Researcher: The target is the HTH-type transcriptional activator RhaR: MSTGQLEIAENSPDKYLLEKMMKIVQLRYSDPLFNVSVFIEELGISRSLLHKKLQSLVGQSAGRFIRNYRLNKAKEIISIHPGMNISEVAYSVGFNDPKYFTRCFTKRYGVAPSVYSLNLHES

The starting minibinder is: MSLRERVREKIRQLRRLIREAKRKPKTRALAEKIERSLDFAEKHISEGELKSFEKALDDGITILFTALFA

The predicted pose of the binder on its target:
Amino acid sequence: MSTGQLEIAENSPDKYLLEKMMKIVQLRYSDPLFNVSVFIEELGISRSLLHKKLQSLVGQSAGRFIRNYRLNKAKEIISIHPGMNISEVAYSVGFNDPKYFTRCFTKRYGVAPSVYSLNLHES
Amino acid sequence: MSLRERVREKIRQLRRLIREAKRKPKTRALAEKIERSLDFAEKHISEGELKSFEKALDDGITILFTALFA
């Protein structure tokens, strides 16, 4: 099972849980109060089960998955809205501290969000 | 787990997501794009690039998992 890893049957209970997980993240990621504890509560499952599922399926803790989802959305927003203030981007994707957002984005993508925006929209 | 071991495991995870996504019309084109990038990176990535490769694998995994289950 664990060495075979990811096997997702079309109509399994796991598929329905995964769809519910993604619906919640899509609806709540931009809320800075949304975190692992809120995620668990809305799913109606244990913390250990959520950790087990995400680690097995995507190799990420729940907290890291939410953060990476937010950072992916920030990249998308910067692409679409070149004039948007970096603090506004951070808030729009659920960070409540633009300095922390900038550190996380830079660590993940190798460039600060403002530099990423300039490089993408240069001239 | 070592960086090398994490990268190998994430490659396996991403390959499985690619396989699932190729079966579905909605995600097939995305999966094929990610697959080509992974194939190229696996052939050409050096030891000094493993840390940045792990981040790219995490992105690919997050994107494809989201597409499959959103």

Modeller: All structures and binding outcomes here are computed, not measured.

Researcher: Is the binder's R23→K + D59→E + I61→S variant going to bind the target worse?

Modeller: No, about equally in the prediction, so the starting design remains the incumbent. K23 gains a salt bridge to target E7. The longer E59 keeps the bridge to target R108 and also reaches K75 and Y109, while S61 rests against target V58 as isoleucine does. Extra salt bridges need not bring a net gain.

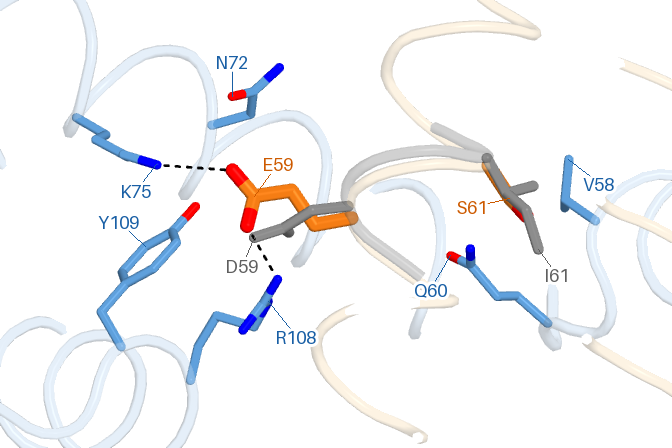
D59→E + I61→S near target V58, K75, R108 and Y109, with old side chains gray, new ones orange and target residues blue. Here and below, any dashes link polar atoms that lie close in one sampled model; the description keeps to bonds found in a majority of the models.

Researcher: How does binding shift, if at all, with R16→A + E20→R + I61→S?

Modeller: Predicted binding shifts sharply upward, making this the incumbent. In helix 1, A16 gives up arginine's contact with target Q5, and R20 only grazes target A9. In helix 3, S61 still meets target V58. Elsewhere, binder K10 and T62 gain contacts with target G59 and Y69, respectively. The binder may sit better overall, but no single mutation can take the credit.

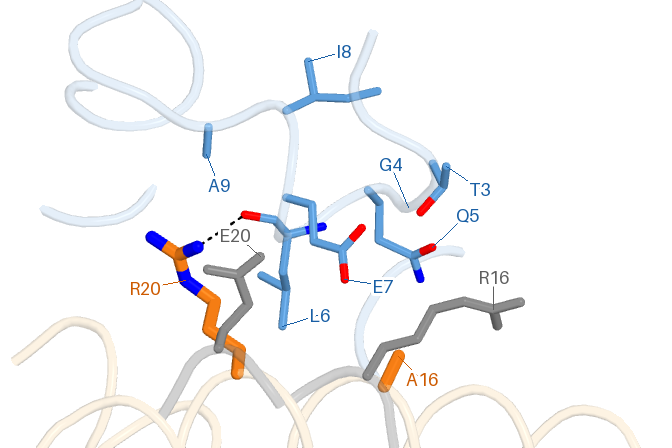
R16→A + E20→R beside target Q5, L6, I8 and A9.

Researcher: Is A16→M + R23→K + A56→L something I'd regret ordering?

Modeller: Probably; predicted binding gets worse, so the incumbent stays. R23's salt bridge to target E7 disappears, as do the alanines' faint contacts with target L6 and R108. None of the replacements finds a steady partner.

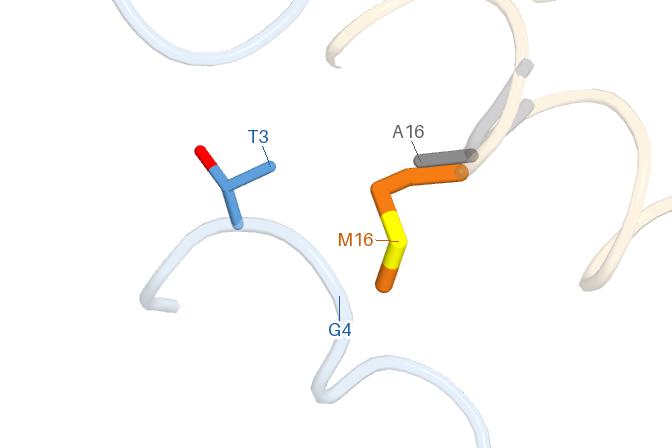
A16→M near target T3 and G4.

Researcher: Will L17→V bind worse?

Modeller: Yes, far worse by prediction, and it is dropped. L17 in helix 1 only brushes target L57 and V58, yet the variant cannot be placed reliably. Those contacts don't explain the loss; perhaps leucine supports the binder's own fold.

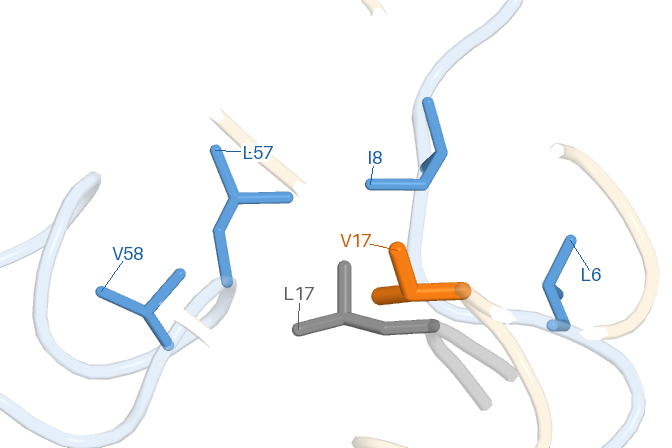
L17→V near target L6, I8, L57 and V58.

Researcher: Which way does binding move with K55→D + S61→E?

Modeller: Steeply downward in the model, so neither is kept. In the incumbent's helix 3, K55 hydrogen-bonds to the backbone of target K107, and S61 lies against target V58. The variant has no dependable bound arrangement. A charge beside that valine could be costly, but this trial doesn't separate the mutations.

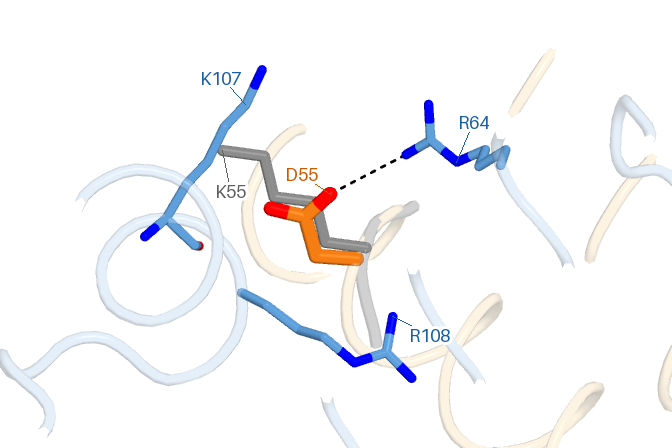
K55→D near target R64, K107 and R108.

Researcher: Would I regret ordering D58→Q?

Modeller: Probably; computed binding is much worse, and D58 stays. This helix 3 aspartate lies against target Q60, with backbone hydrogen bonds to Q60 and R108. Its charge or short reach may matter, though the variant's placement is too uncertain to tell.

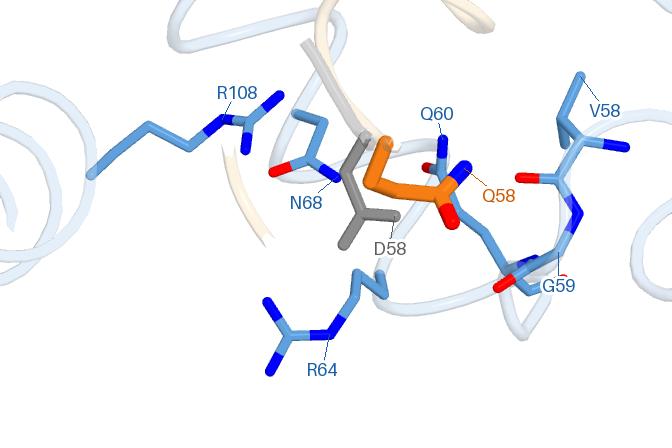
D58→Q, overlaid on the incumbent's pose, near target Q60, R64 and R108.

Researcher: Is the binder's F65→N going to weaken binding?

Modeller: Yes, the predicted loss is large, so phenylalanine stays. Its ring projects from helix 3 into a hydrophobic patch formed by target L18, M22, L57, V58 and F65. A small, polar asparagine presumably cannot fill that space, and no convincing complex emerges.

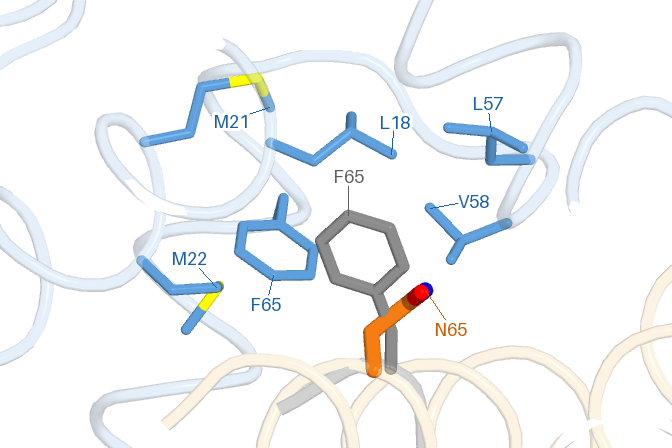
Binder F65→N, overlaid on the incumbent's pose, among target L18, M22, L57, V58 and F65.

Researcher: How does binding shift with T66→A?

Modeller: Upward in the prediction, giving a new incumbent. Both residues sit on helix 3 against target M22 and Y69, so the contacts don't explain the gain. Alanine favors helices more than threonine does, and its smaller size may ease the fit.

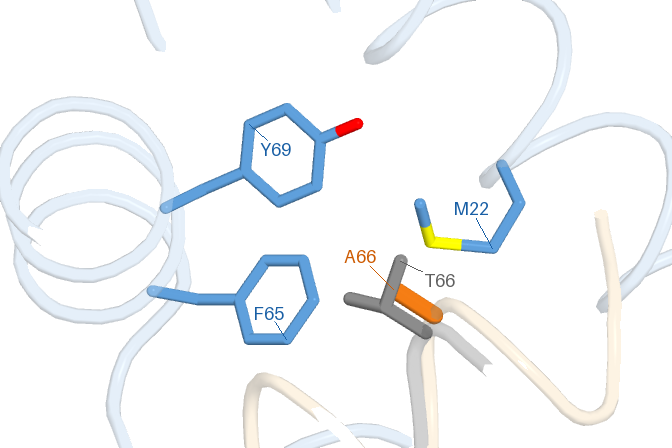
T66→A beside target M22, F65 and Y69.

Researcher: Would I regret D59→E on its own?

Modeller: Not really; expected binding is about unchanged, and the incumbent stands. D59 forms a salt bridge with target R108 and a hydrogen bond with Y109. Glutamate still touches both but bridges to target K75 instead, apparently an even trade.

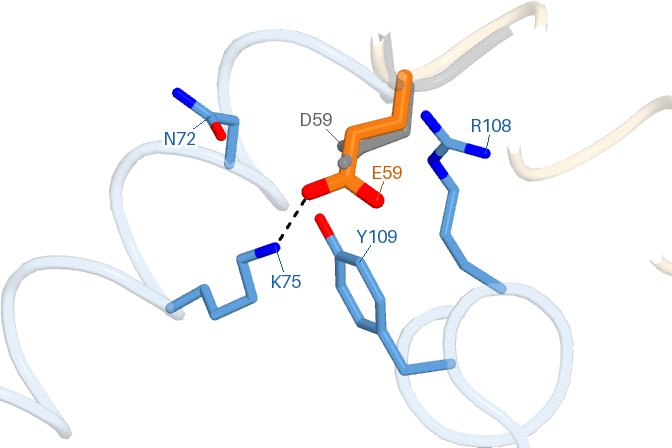
D59→E among target K75, R108 and Y109.

Researcher: Will Q13→W + A70→S bind worse?

Modeller: Yes, much worse in the model, with no trustworthy placement, so both are discarded. Q13 in helix 1 hydrogen-bonds to the backbone of target Q55 and S56, while the terminal A70 skims target M22 and Q26. Tryptophan may be too bulky, though its effect isn't isolated.

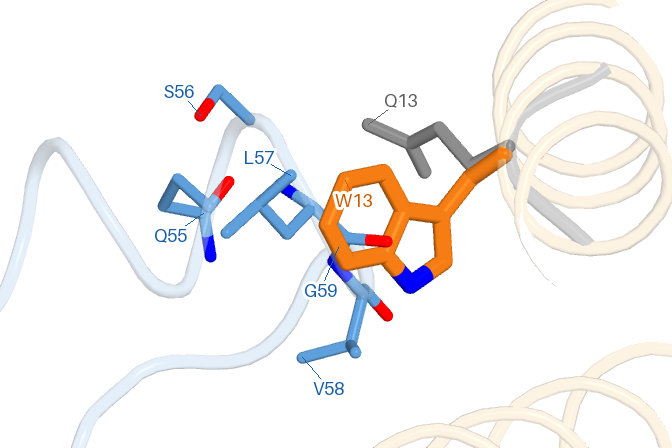
Q13→W, overlaid on the incumbent's pose, beside target Q55 through G59.

Researcher: Does binding shift with K24→L?

Modeller: Not appreciably in the prediction, so K24 stays. This loop lysine pairs with target E10 but also sits near the positive target K15. Leucine loses both the attraction and the repulsion, which may cancel.

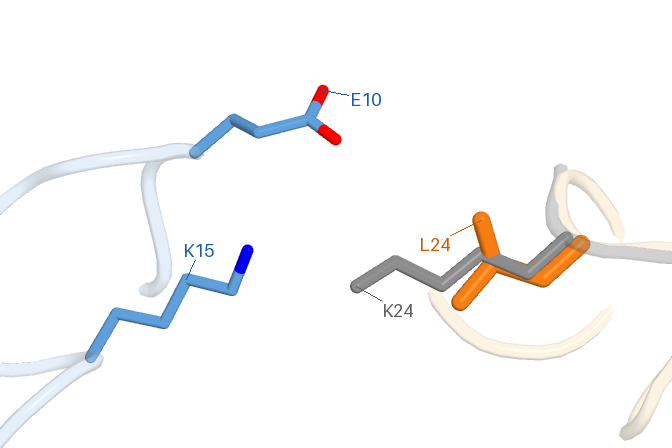
K24→L near target E10 and K15.

Researcher: Is Q13→L an order I'd regret?

Modeller: No, it improves predicted binding and becomes the incumbent. Glutamine's hydrogen bonds to the target backbone give way to packing against target S56, L57 and V58. That stretch seems to suit a medium-sized hydrophobic side chain.

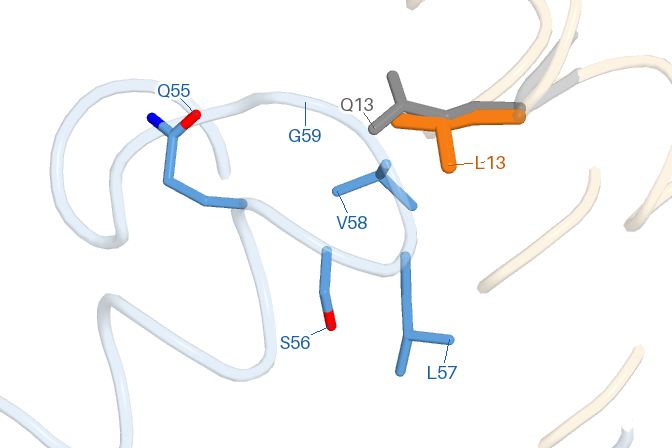
Q13→L beside target S56, L57 and V58.

Researcher: Is R23→L + K55→W + T62→L going to bind worse?

Modeller: Yes, far worse as modelled, and the incumbent holds. R23 has no steady partner here, but K55 engages target K107 and R108. T62 in helix 3 hydrogen-bonds to target Q60 and nestles against target F65, N68 and Y69. Leucine's side chain cannot make that bond, but with combined mutations and no reliable complex, the cause stays open.

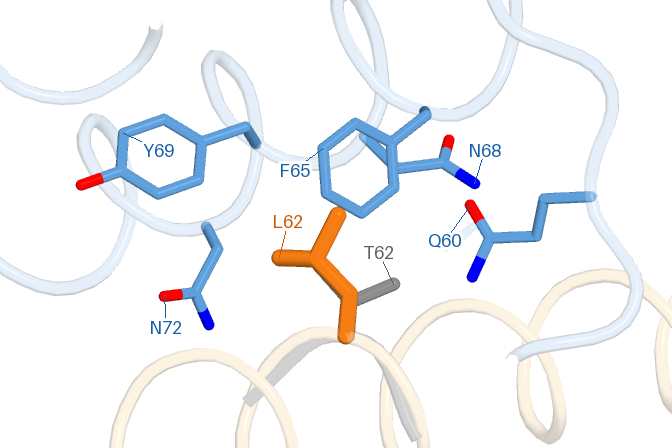
T62→L among target Q60, F65, N68 and Y69.

Researcher: What shift, if any, comes with A66→S?

Modeller: Essentially none is predicted, so A66 remains. Serine keeps the contacts with target M22 and Y69. Since a hydroxyl is tolerated, threonine's drawback is more plausibly its branched bulk.

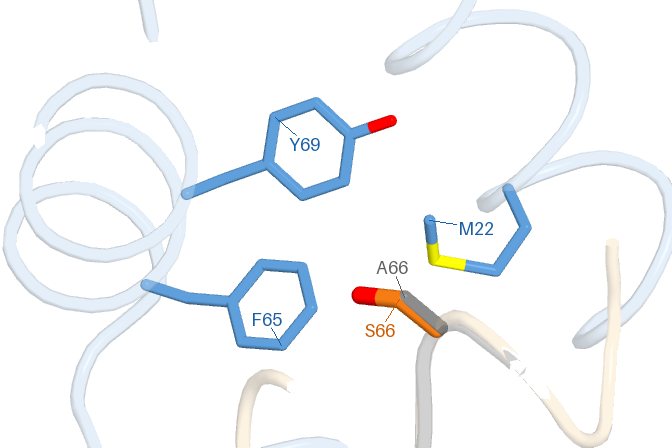
A66→S beside target M22, F65 and Y69.

Researcher: Would I regret L17→V + F69→M + A70→K?

Modeller: Probably; predicted binding falls steeply, with no credible docking, and none is kept. F69 at the end of helix 3 covers target L18, E19 and M22, whereas L17 and A70 hardly reach the target. L17→V already causes a large drop alone, so this says little about the other mutations.

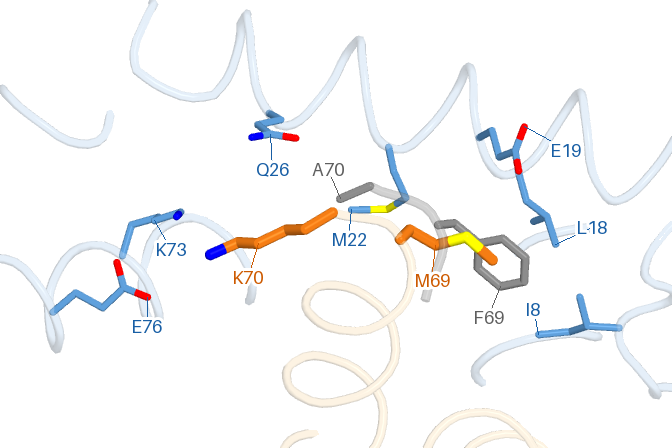
F69→M + A70→K near target L18, E19, M22 and Q26.

Researcher: Will L13→I bind worse?

Modeller: Yes, by prediction, so L13 stays. Isoleucine keeps the contact with target V58 but loses S56 and L57. It branches closer to the backbone, which suggests that shape matters here as well as hydrophobicity.

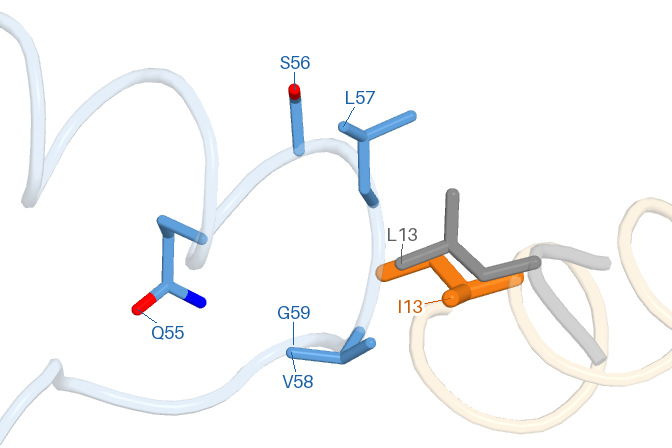
L13→I beside target S56, L57 and V58.

Researcher: How does binding shift with K55→D + D59→E?

Modeller: Upward in the model, and this becomes the incumbent. D55 gives up lysine's contacts with target K107 for a salt bridge to target R64, keeping its backbone hydrogen bond to target R108. E59 loses a hydrogen bond to target N72 but adds a bridge to K75 while holding R108 and Y109. Acids plausibly suit this basic surface.

D59→E alone is neutral in an earlier incumbent, so the gain may come from D55 or from the pairing. It also casts suspicion on S61→E in the K55→D + S61→E loss, although the backgrounds differ.

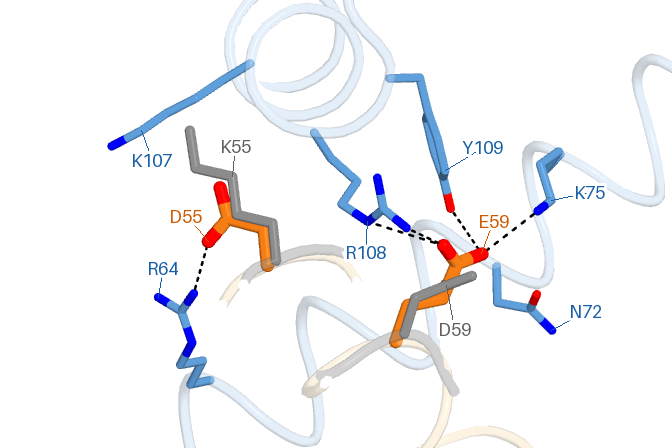
K55→D + D59→E among target R64, K75, K107, R108 and Y109.

Researcher: Would I regret ordering L13→P + S61→P + F65→W?

Modeller: Probably; computed binding is far worse, and the incumbent stays. All three original residues touch target V58, with binder F65 filling the adjoining hydrophobic patch. Prolines could disrupt helices 1 and 3, and tryptophan could crowd the patch, but the variant has no secure placement to tell these apart.

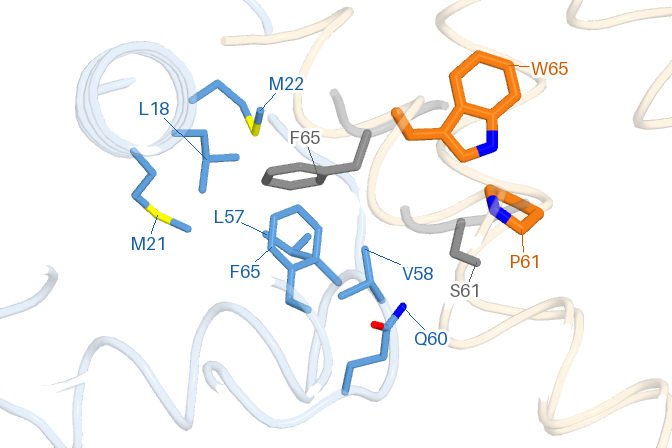
Binder S61→P + F65→W, overlaid on the incumbent's pose, near target L18, M21, M22 and V58.

Researcher: Which design comes out best overall?

Modeller: The one carrying Q13→L + R16→A + E20→R + K55→D + D59→E + I61→S + T66→A. It is predicted to bind far better than the start, with a confidently modelled interface. Its sequence is: MSLRERVREKIRLLRALIRRAKRKPKTRALAEKIERSLDFAEKHISEGELKSFEDALDEGSTILFAALFA

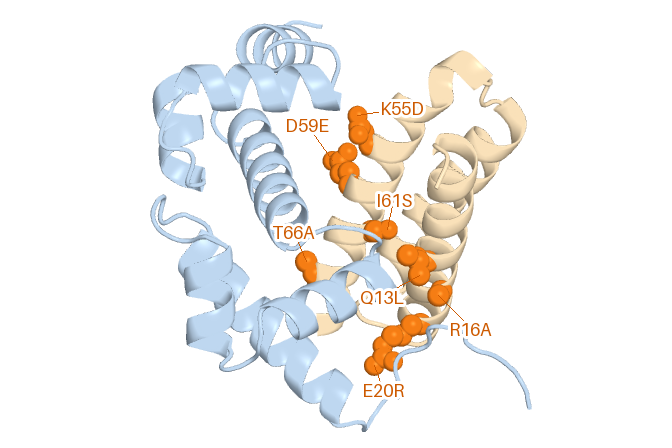
The final complex, with the target pale blue, the binder pale orange and side chains that differ from the start as orange spheres.

Researcher: What does this target want from a binder?

Modeller: The predictions favor a hydrophobic center on helix 3. Binder F65 fills the patch around target L18, M22, L57 and V58, with binder F69 alongside and a small alanine or serine at 66 facing target M22 and Y69. From helix 1, leucine at 13 covers target S56 through V58. Binder A16, R20 and S61 are favored as a group.

Beside that center, they favor acids facing the target's basic residues: binder D55 and D58 toward target R64, and binder E59 toward target K75 and R108. Binder T62 adds a hydrogen bond to target Q60.

They argue against the binder mutations F65→N, D58→Q, L17→V and L13→I, and against threonine at 66. Helix prolines, tryptophans at the interface and glutamate at 61 also look risky, though that evidence comes only from combined mutations.